# A minibinder against Acidilobus H+-ATPase subunit F

Target, subunit F of the archaeal/vacuolar-type H+-ATPase: MSAKEVKVLVVGDEQSLPLFRMAGMSVLKASNQSEAEEAVKRGVEEGYGLIVVLKHIVSDEESLRRIVAGTGSVVFVLPTKWSKAEPINIERLLAEALGLG

Starting binder, 92 residues: SDELALNKVIKILAKIFGKPGAPKEGIELANILNKIPSKRYAVNLALAIAYFFVQFHGVKLSKEDKQELKRIAEKVGKPAQAKEIKKILDNN

Predicted structure:
Amino acid sequence: MSAKEVKVLVVGDEQSLPLFRMAGMSVLKASNQSEAEEAVKRGVEEGYGLIVVLKHIVSDEESLRRIVAGTGSVVFVLPTKWSKAEPINIERLLAEALGLG
Amino acid sequence: SDELALNKVIKILAKIFGKPGAPKEGIELANILNKIPSKRYAVNLALAIAYFFVQFHGVKLSKEDKQELKRIAEKVGKPAQAKEIKKILDNN
Repeated sequence: MSAKEVKVLVVGDEQSLPLFRMAGMSVLKASNQSEAEEAVKRGVEEGYGLIVVLKHIVSDEESLRRIVAGTGSVVFVLPTKWSKAEPINIERLLAEALGLG
Repeated sequence: SDELALNKVIKILAKIFGKPGAPKEGIELANILNKIPSKRYAVNLALAIAYFFVQFHGVKLSKEDKQELKRIAEKVGKPAQAKEIKKILDNN
């Protein structure tokens, strides 16, 4: 990252973005790989030094890293694999917490 | 200081990422956050990530970690963020 103020763009589904917007981050909606690639390209063009992409909308992380290669921007794929646009499955989480599998 | 606050949130994030089995991503995130020049801005991003996992993944935090996140959010976080953080953690 450069020595100047780093702008952060968060790319993800519409339900996930409000917490990041509330934190003062710029946000851009994307629901799938193609939209995520477009959003990352826009983030590079608009001068974002860090682009955070929610993993549950991503099928090819390497493609995103190739887009930012050599541009001065960094992409970080946040491991939200179990986090989708739909509610988290509480029964499964409880089973895992209790060791019932 | 904002740097001290960042380090404290990073330690809590490491616990959060270790639980779902993503410790490598937790280390990578810590490195990225430490490279952001504005430490206040880095804290705000780190807080948002922590709250995302508490709210959408049901991650349970210790009483001590909840108190620490609330304190940091009050000191460094944006007002609306701090209010939402307190609400989320009080229900955790």

The site is largely hydrophobic. Binder helix 3 lies against the target helix bearing L19, F20, M22 and A23, while helix 2 covers target strand residues L50 and F76. The target loop from P79 to W82 forms one edge, and the target's N-terminal segment another.

Every structure and binding outcome here is a computational prediction, not a measurement. Each mutant is built on and compared with the reference, the best design up to that point.

## The target helix and the P79–W82 loop

The first mutant combines A48I and Q81F, and its predicted hold on the target is much looser. I48 keeps alanine's contact with target F20 and adds M25, while F81 trades target M22 for L19. The binder shifts, and its L45 leaves target V8 and F20. Added bulk may crowd the target helix, but neither substitution is isolated.

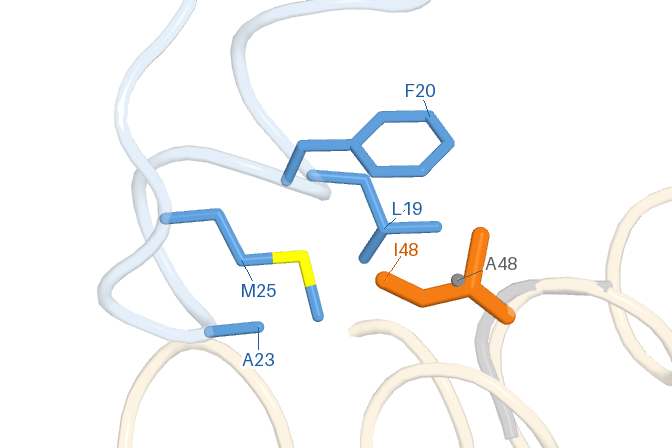
A48I beside target L19, F20, A23 and M25, with the old side chain gray, the new one orange and target residues blue. The close-ups each come from a single predicted structure, whose polar contacts are dashed; some don't hold up in repeat predictions, and the text doesn't count them.

With F17H and E84H, the modelled interaction is severely undermined. In binder helix 1, F17 rests against target L78 and P79, whereas H17 reaches only P79. Position 84 meets target M22 either way. A polar imidazole probably suits the leucine and proline patch less well than a phenyl ring, although E84H may contribute.

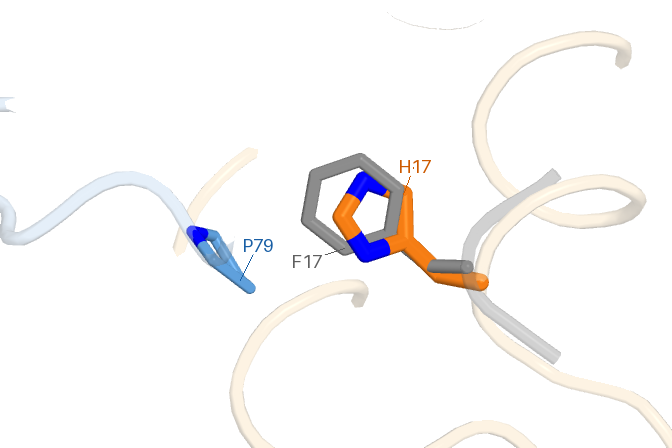
F17H beside target P79.

Judged against the reference, F53L with F56D improves predicted binding. F53 spans target L78, P79, T80 and W82, while the smaller leucine keeps only L78. Position 56 leaves target L19 and hydrogen bonds to the backbone of target K81, a residue that binder H57 now also touches. A carboxylate is a good partner for a loop's exposed backbone amides, and leucine may give it room. Both substitutions are carried forward.

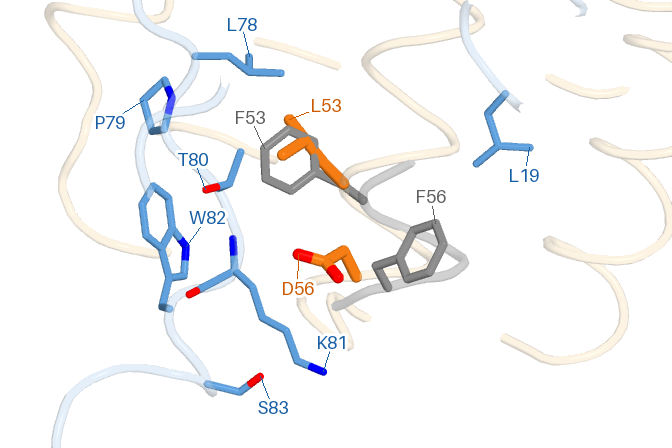
F53L and F56D with target L19 and residues L78 to S83.

## The central hydrophobic face and its rim

If Y41L and Y51M are made, the binder is expected to bind better. L41 preserves tyrosine's packing against target V8 and M25 but gives up its hydrogen bond to the V8 backbone. Position 51 only grazes target L19 in either form. These contacts do not explain the gain. The pair joins the reference.

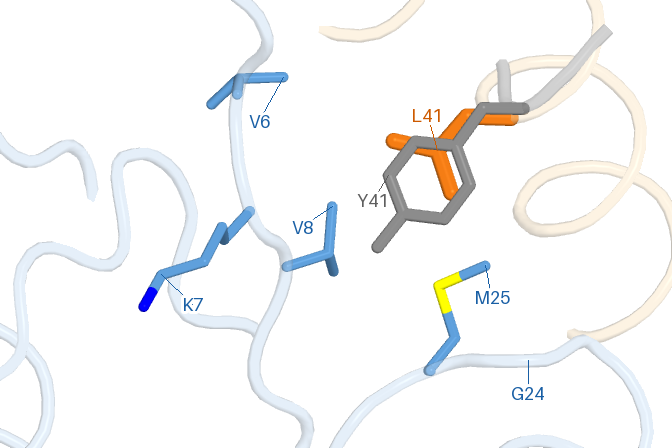
Y41L near target V6, V8 and M25.

After I16H and F52S, computed binding deteriorates sharply. Binder F52 nestles among target S16, L19, F20, L54 and T80. Serine merely brushes L19, F20 and T80, and the binder changes position. Because binder I16 has only a glancing contact with target W82 to lose, the likelier cause is the hydrophobic space that the phenyl ring leaves empty.

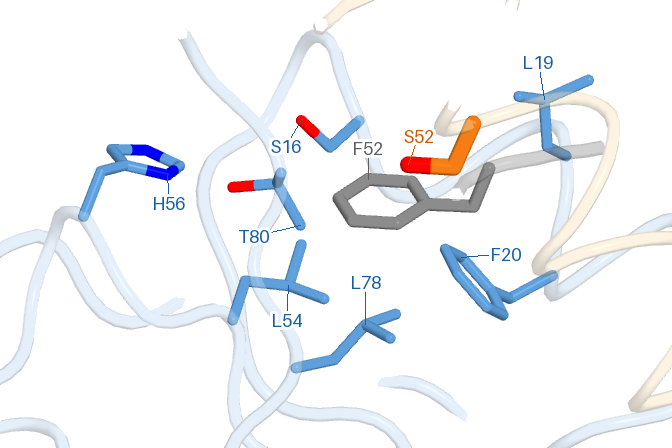
F52S among target S16, L19, F20, L54 and T80.

In the model, E25L and P37L render the binder less sticky toward the target. Position 25 stays against target P79, and L37 extends proline's contact with target V6 to V8 and L50. The extra packing does not account for a loss. Proline may usefully stiffen the loop before helix 3, or position 25 may prefer glutamate.

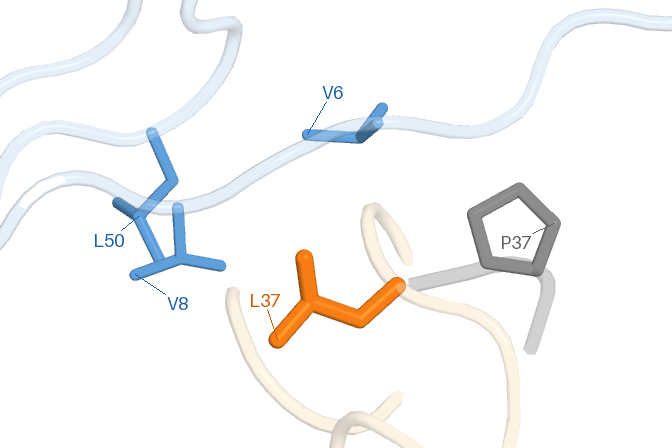
P37L beside target V6, V8 and L50.

The next mutant pairs F17H with E28M, and its predicted grip is far looser. H17 abandons target L78 and P79 for W82, while M28 retains glutamate's contact with target F76. F17H has now accompanied a large loss with two different partners, which suggests that the phenyl ring matters, though it is never replaced alone.

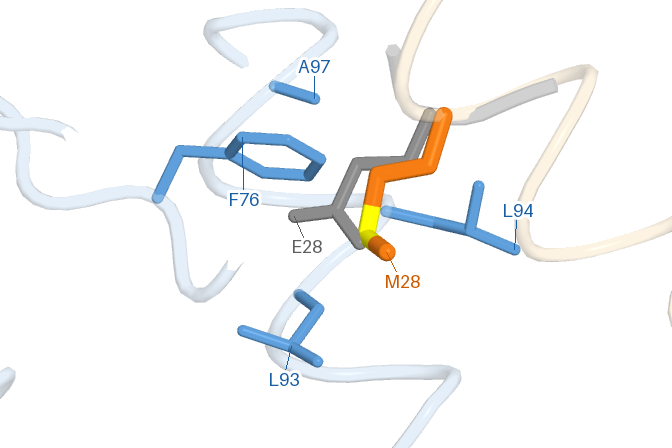
E28M with target F76, L93, L94 and A97.

A48I with Q55V leaves the computed interaction essentially undisturbed. I48 touches target L19 and A23 as well as F20, V55 loses a marginal contact with target L19, and binder N44 gains a hydrogen bond to the target A23 backbone. The reference is retained. Isoleucine evidently fits here, so the first mutant's loss may reflect Q81F or its different background.

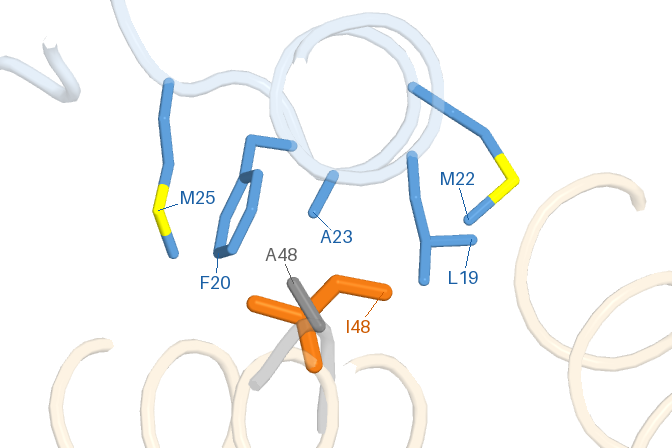
A48I among target L19, F20, M22, A23 and M25.

Relative to the reference, E25R with I32V diminishes predicted binding. R25 stays on target P79 and forms a salt bridge with E61, but it also approaches the like charge of target R65. Shortening binder I32 to valine keeps target L50 and loses V74 and F76. Repulsion, thinner coverage of the strands, or both may outweigh the new ion pair.

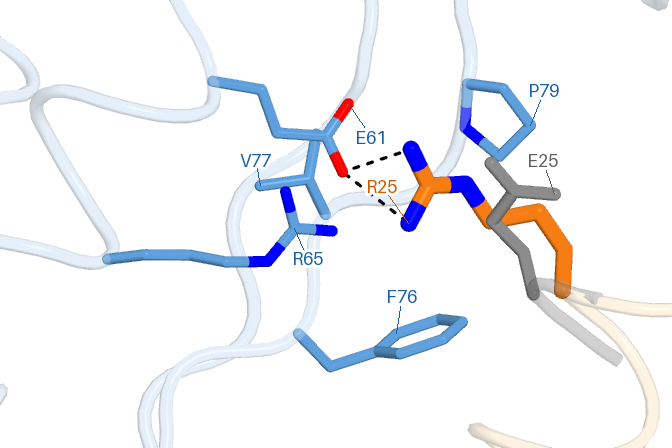
R25 from the E25R substitution near target E61, R65, F76 and P79.

Given P20F and F52W, the binder is expected to bind worse. Binder F20 keeps proline's contact with target W82 and adds a backbone hydrogen bond to S83. W52 hydrogen bonds to target S16 and gains L78 and P79 while losing T80. The richer contacts leave the decline unexplained, although either larger ring could introduce strain.

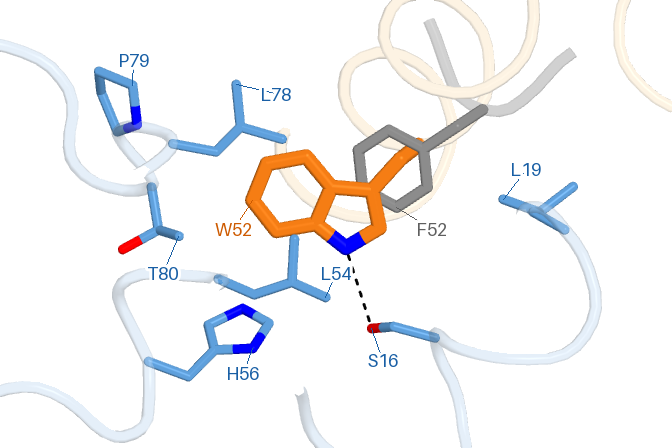
F52W among target S16, L19, L54, L78 and P79.

Modelled binding falls steeply after A48Q and A80T. Where alanine touches only target F20, Q48 also meets A23 and M25 and hydrogen bonds to the L19 backbone. Nearby, binder L41 loses target M25 and binder F52 loses target L19. Position 80 skims target M22 in both forms. Burying a polar amide in this hydrophobic patch plausibly costs more than its hydrogen bond returns.

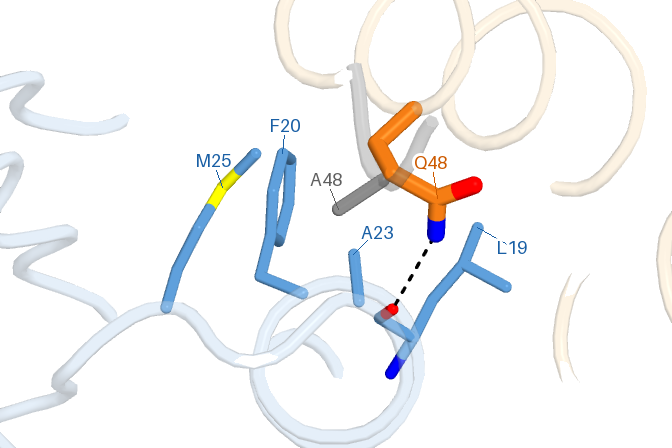
A48Q beside target L19, F20, A23 and M25.

## The N-terminal segment and the loop edges

K35M and L53W make the binder less sticky in the prediction. Position 35 has no consistent target contact before or after. L53 touches target W82 in the current reference, and W53 adds P79, T80 and a hydrogen bond to the P79 backbone. However, binder I32, L45 and F52 lose target V74, V8 and L54, respectively. As with the earlier F53L, the result is consistent with a large ring fitting less well here than leucine.

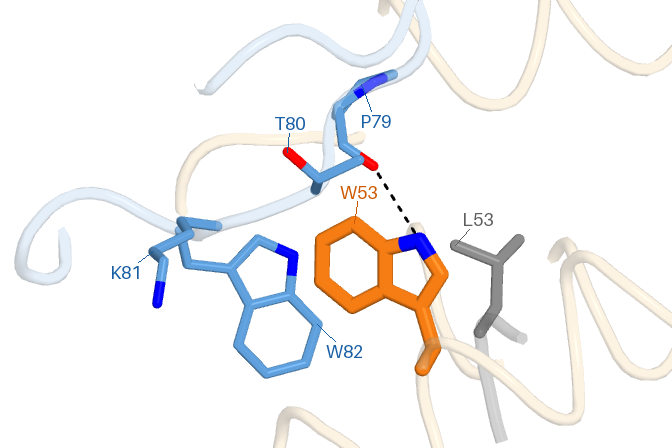
L53W against target P79, T80, K81 and W82.

The substitutions P20I and L41R tighten the predicted hold. Binder residue 20 moves from target W82 to P79, and binder F17 gains target F76. R41 exchanges leucine's packing against target V8 and M25 for a salt bridge with E5 and a hydrogen bond to the V6 backbone. Either the hydrophobic repacking or the charge pairing could supply the gain. Both substitutions enter the reference.

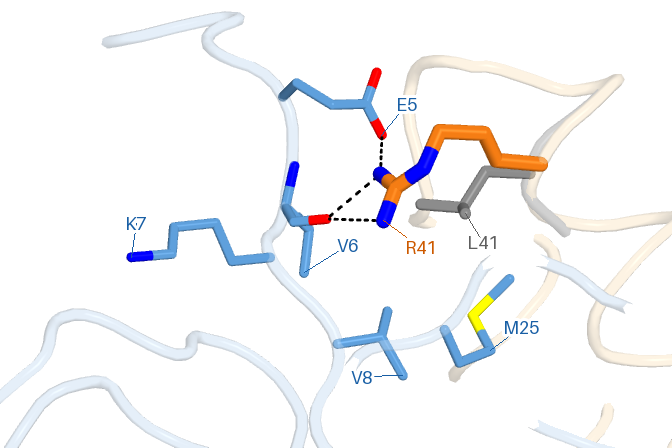
L41R near target E5, V6, V8 and M25.

With S38R and R41Y, the modelled interaction is little changed. Y41 gives up arginine's bonds to target E5 and V6, instead lying against V8 and M25 and hydrogen bonding to the V8 backbone. Position 38 swaps a faint contact with target E5 for one with V6. The reference stays. Position 41 seems to have alternative ways to engage, so the preceding gain cannot simply be assigned to its salt bridge.

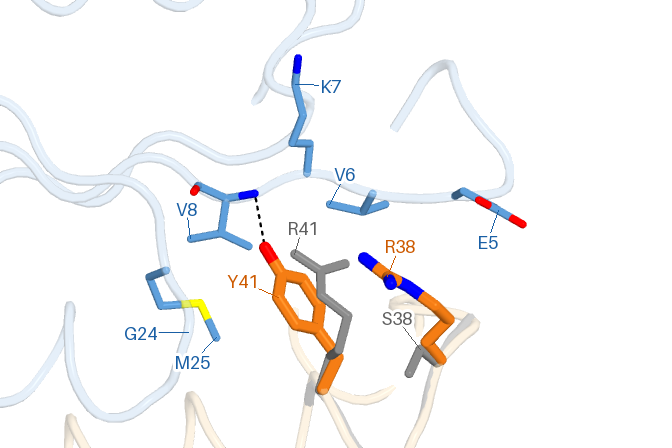
R41Y and S38R with target E5 to V8, G24 and M25.

Compared with the reference, D56E with H57F confers no clear change in predicted binding. D56 hydrogen bonds to the backbones of target K81 and W82, and the longer glutamate keeps only the K81 bond. F57 loses histidine's bond to the target P79 backbone but lies along P79, T80 and K81. Added packing may offset the lost bonds, and neither substitution is kept.

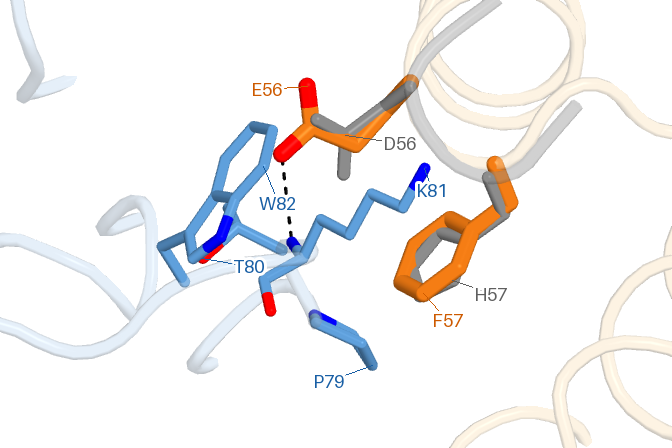
D56E and H57F along target P79 to W82.

If S38N and H57F are made, the binder is expected to bind about equally well. N38 turns serine's faint contact with target E5 into a hydrogen bond, and F57 again replaces a backbone bond with packing from target P79 to K81. A hydrogen bond at the rim competes with water, which may be why it adds little. The reference is unchanged.

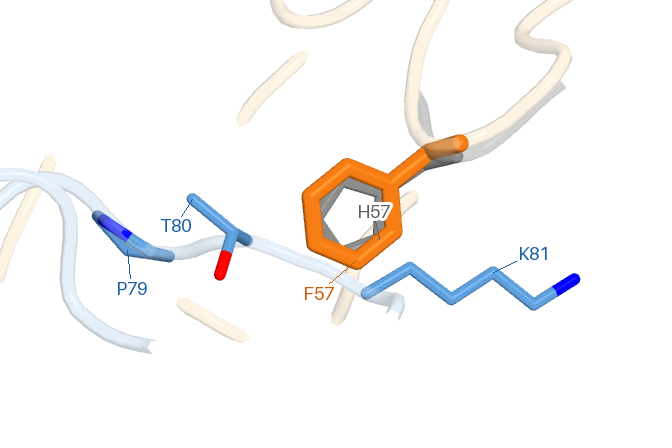
H57F beside target P79, T80 and K81.

Computed binding remains comparable after K78P and Q81I. P78 loses lysine's contact with target A23 and scarcely reaches M22, while I81 covers target M22 and A23 just as glutamine does. This edge appears to tolerate isoleucine, which need not hold for the larger phenylalanine of the first mutant. The pair is not carried forward.

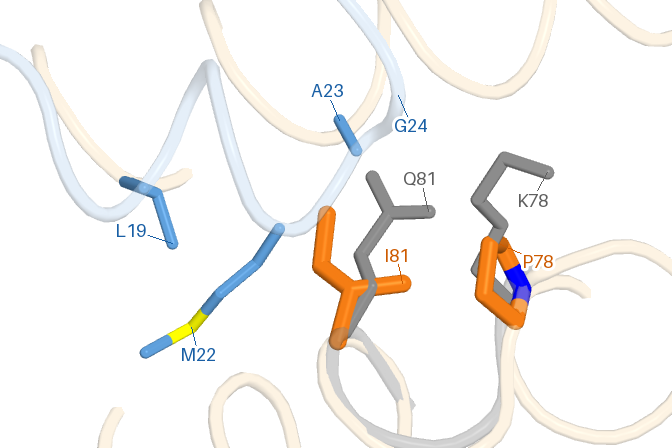
Q81I and K78P near target L19, M22, A23 and G24.

I20Y and P37Y render the modelled binder less sticky toward the target. Y20 leaves target P79 for W82 and a backbone hydrogen bond with S83, while binder F17 loses target F76. Y37 meets target K4 instead of E5 and V6. Both substitutions echo earlier losses, one with a ring at position 20 and one without P37, so either could be responsible.

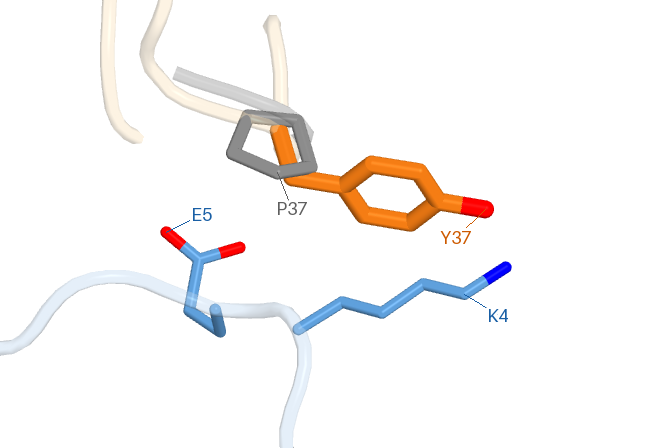
P37Y beside target K4 and E5.

## The interface as a whole

The best design carries P20I, Y41R, Y51M, F53L and F56D. It is predicted to bind far better than the starting binder, and its interface is modelled with confidence.

Final sequence: SDELALNKVIKILAKIFGKIGAPKEGIELANILNKIPSKRRAVNLALAIAMFLVQDHGVKLSKEDKQELKRIAEKVGKPAQAKEIKKILDNN

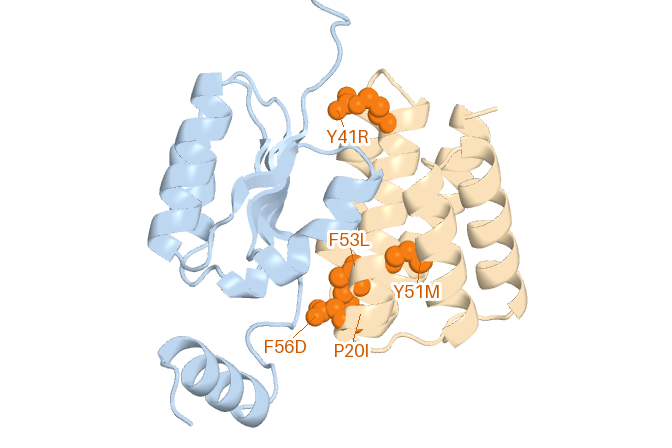
The final complex, with the target pale blue, the binder pale orange and side chains that differ from the start as orange spheres.

Because the substitutions come in pairs, preferences at single positions are inferences. The predictions favor a hydrophobic center built from side chains of matching size. Binder F52 fills the space among target L19, F20 and L54, binder F17 covers target F76 and P79, and binder I32 spans target L50, V74 and F76. Around them, the binder does best with aliphatic residues at 20 and 53, a nonpolar alanine or isoleucine at 48, and proline at 37.

At the edges, the predictions favor a carboxylate at binder position 56, facing the backbone of target K81. Position 41 can engage the target's N-terminal segment through arginine or tyrosine. Binder E25 and E28 are worth retaining, and E28 forms a salt bridge with target R65 in the final model. Binder positions 38, 57, 78 and 81 allow some variation.

The predictions disfavor histidine at binder position 17, serine or tryptophan at 52, glutamine at 48, and aromatic rings at 20 or 53. Extra contacts and hydrogen bonds alone do not ensure stronger predicted binding, especially when they disturb the packing already in place.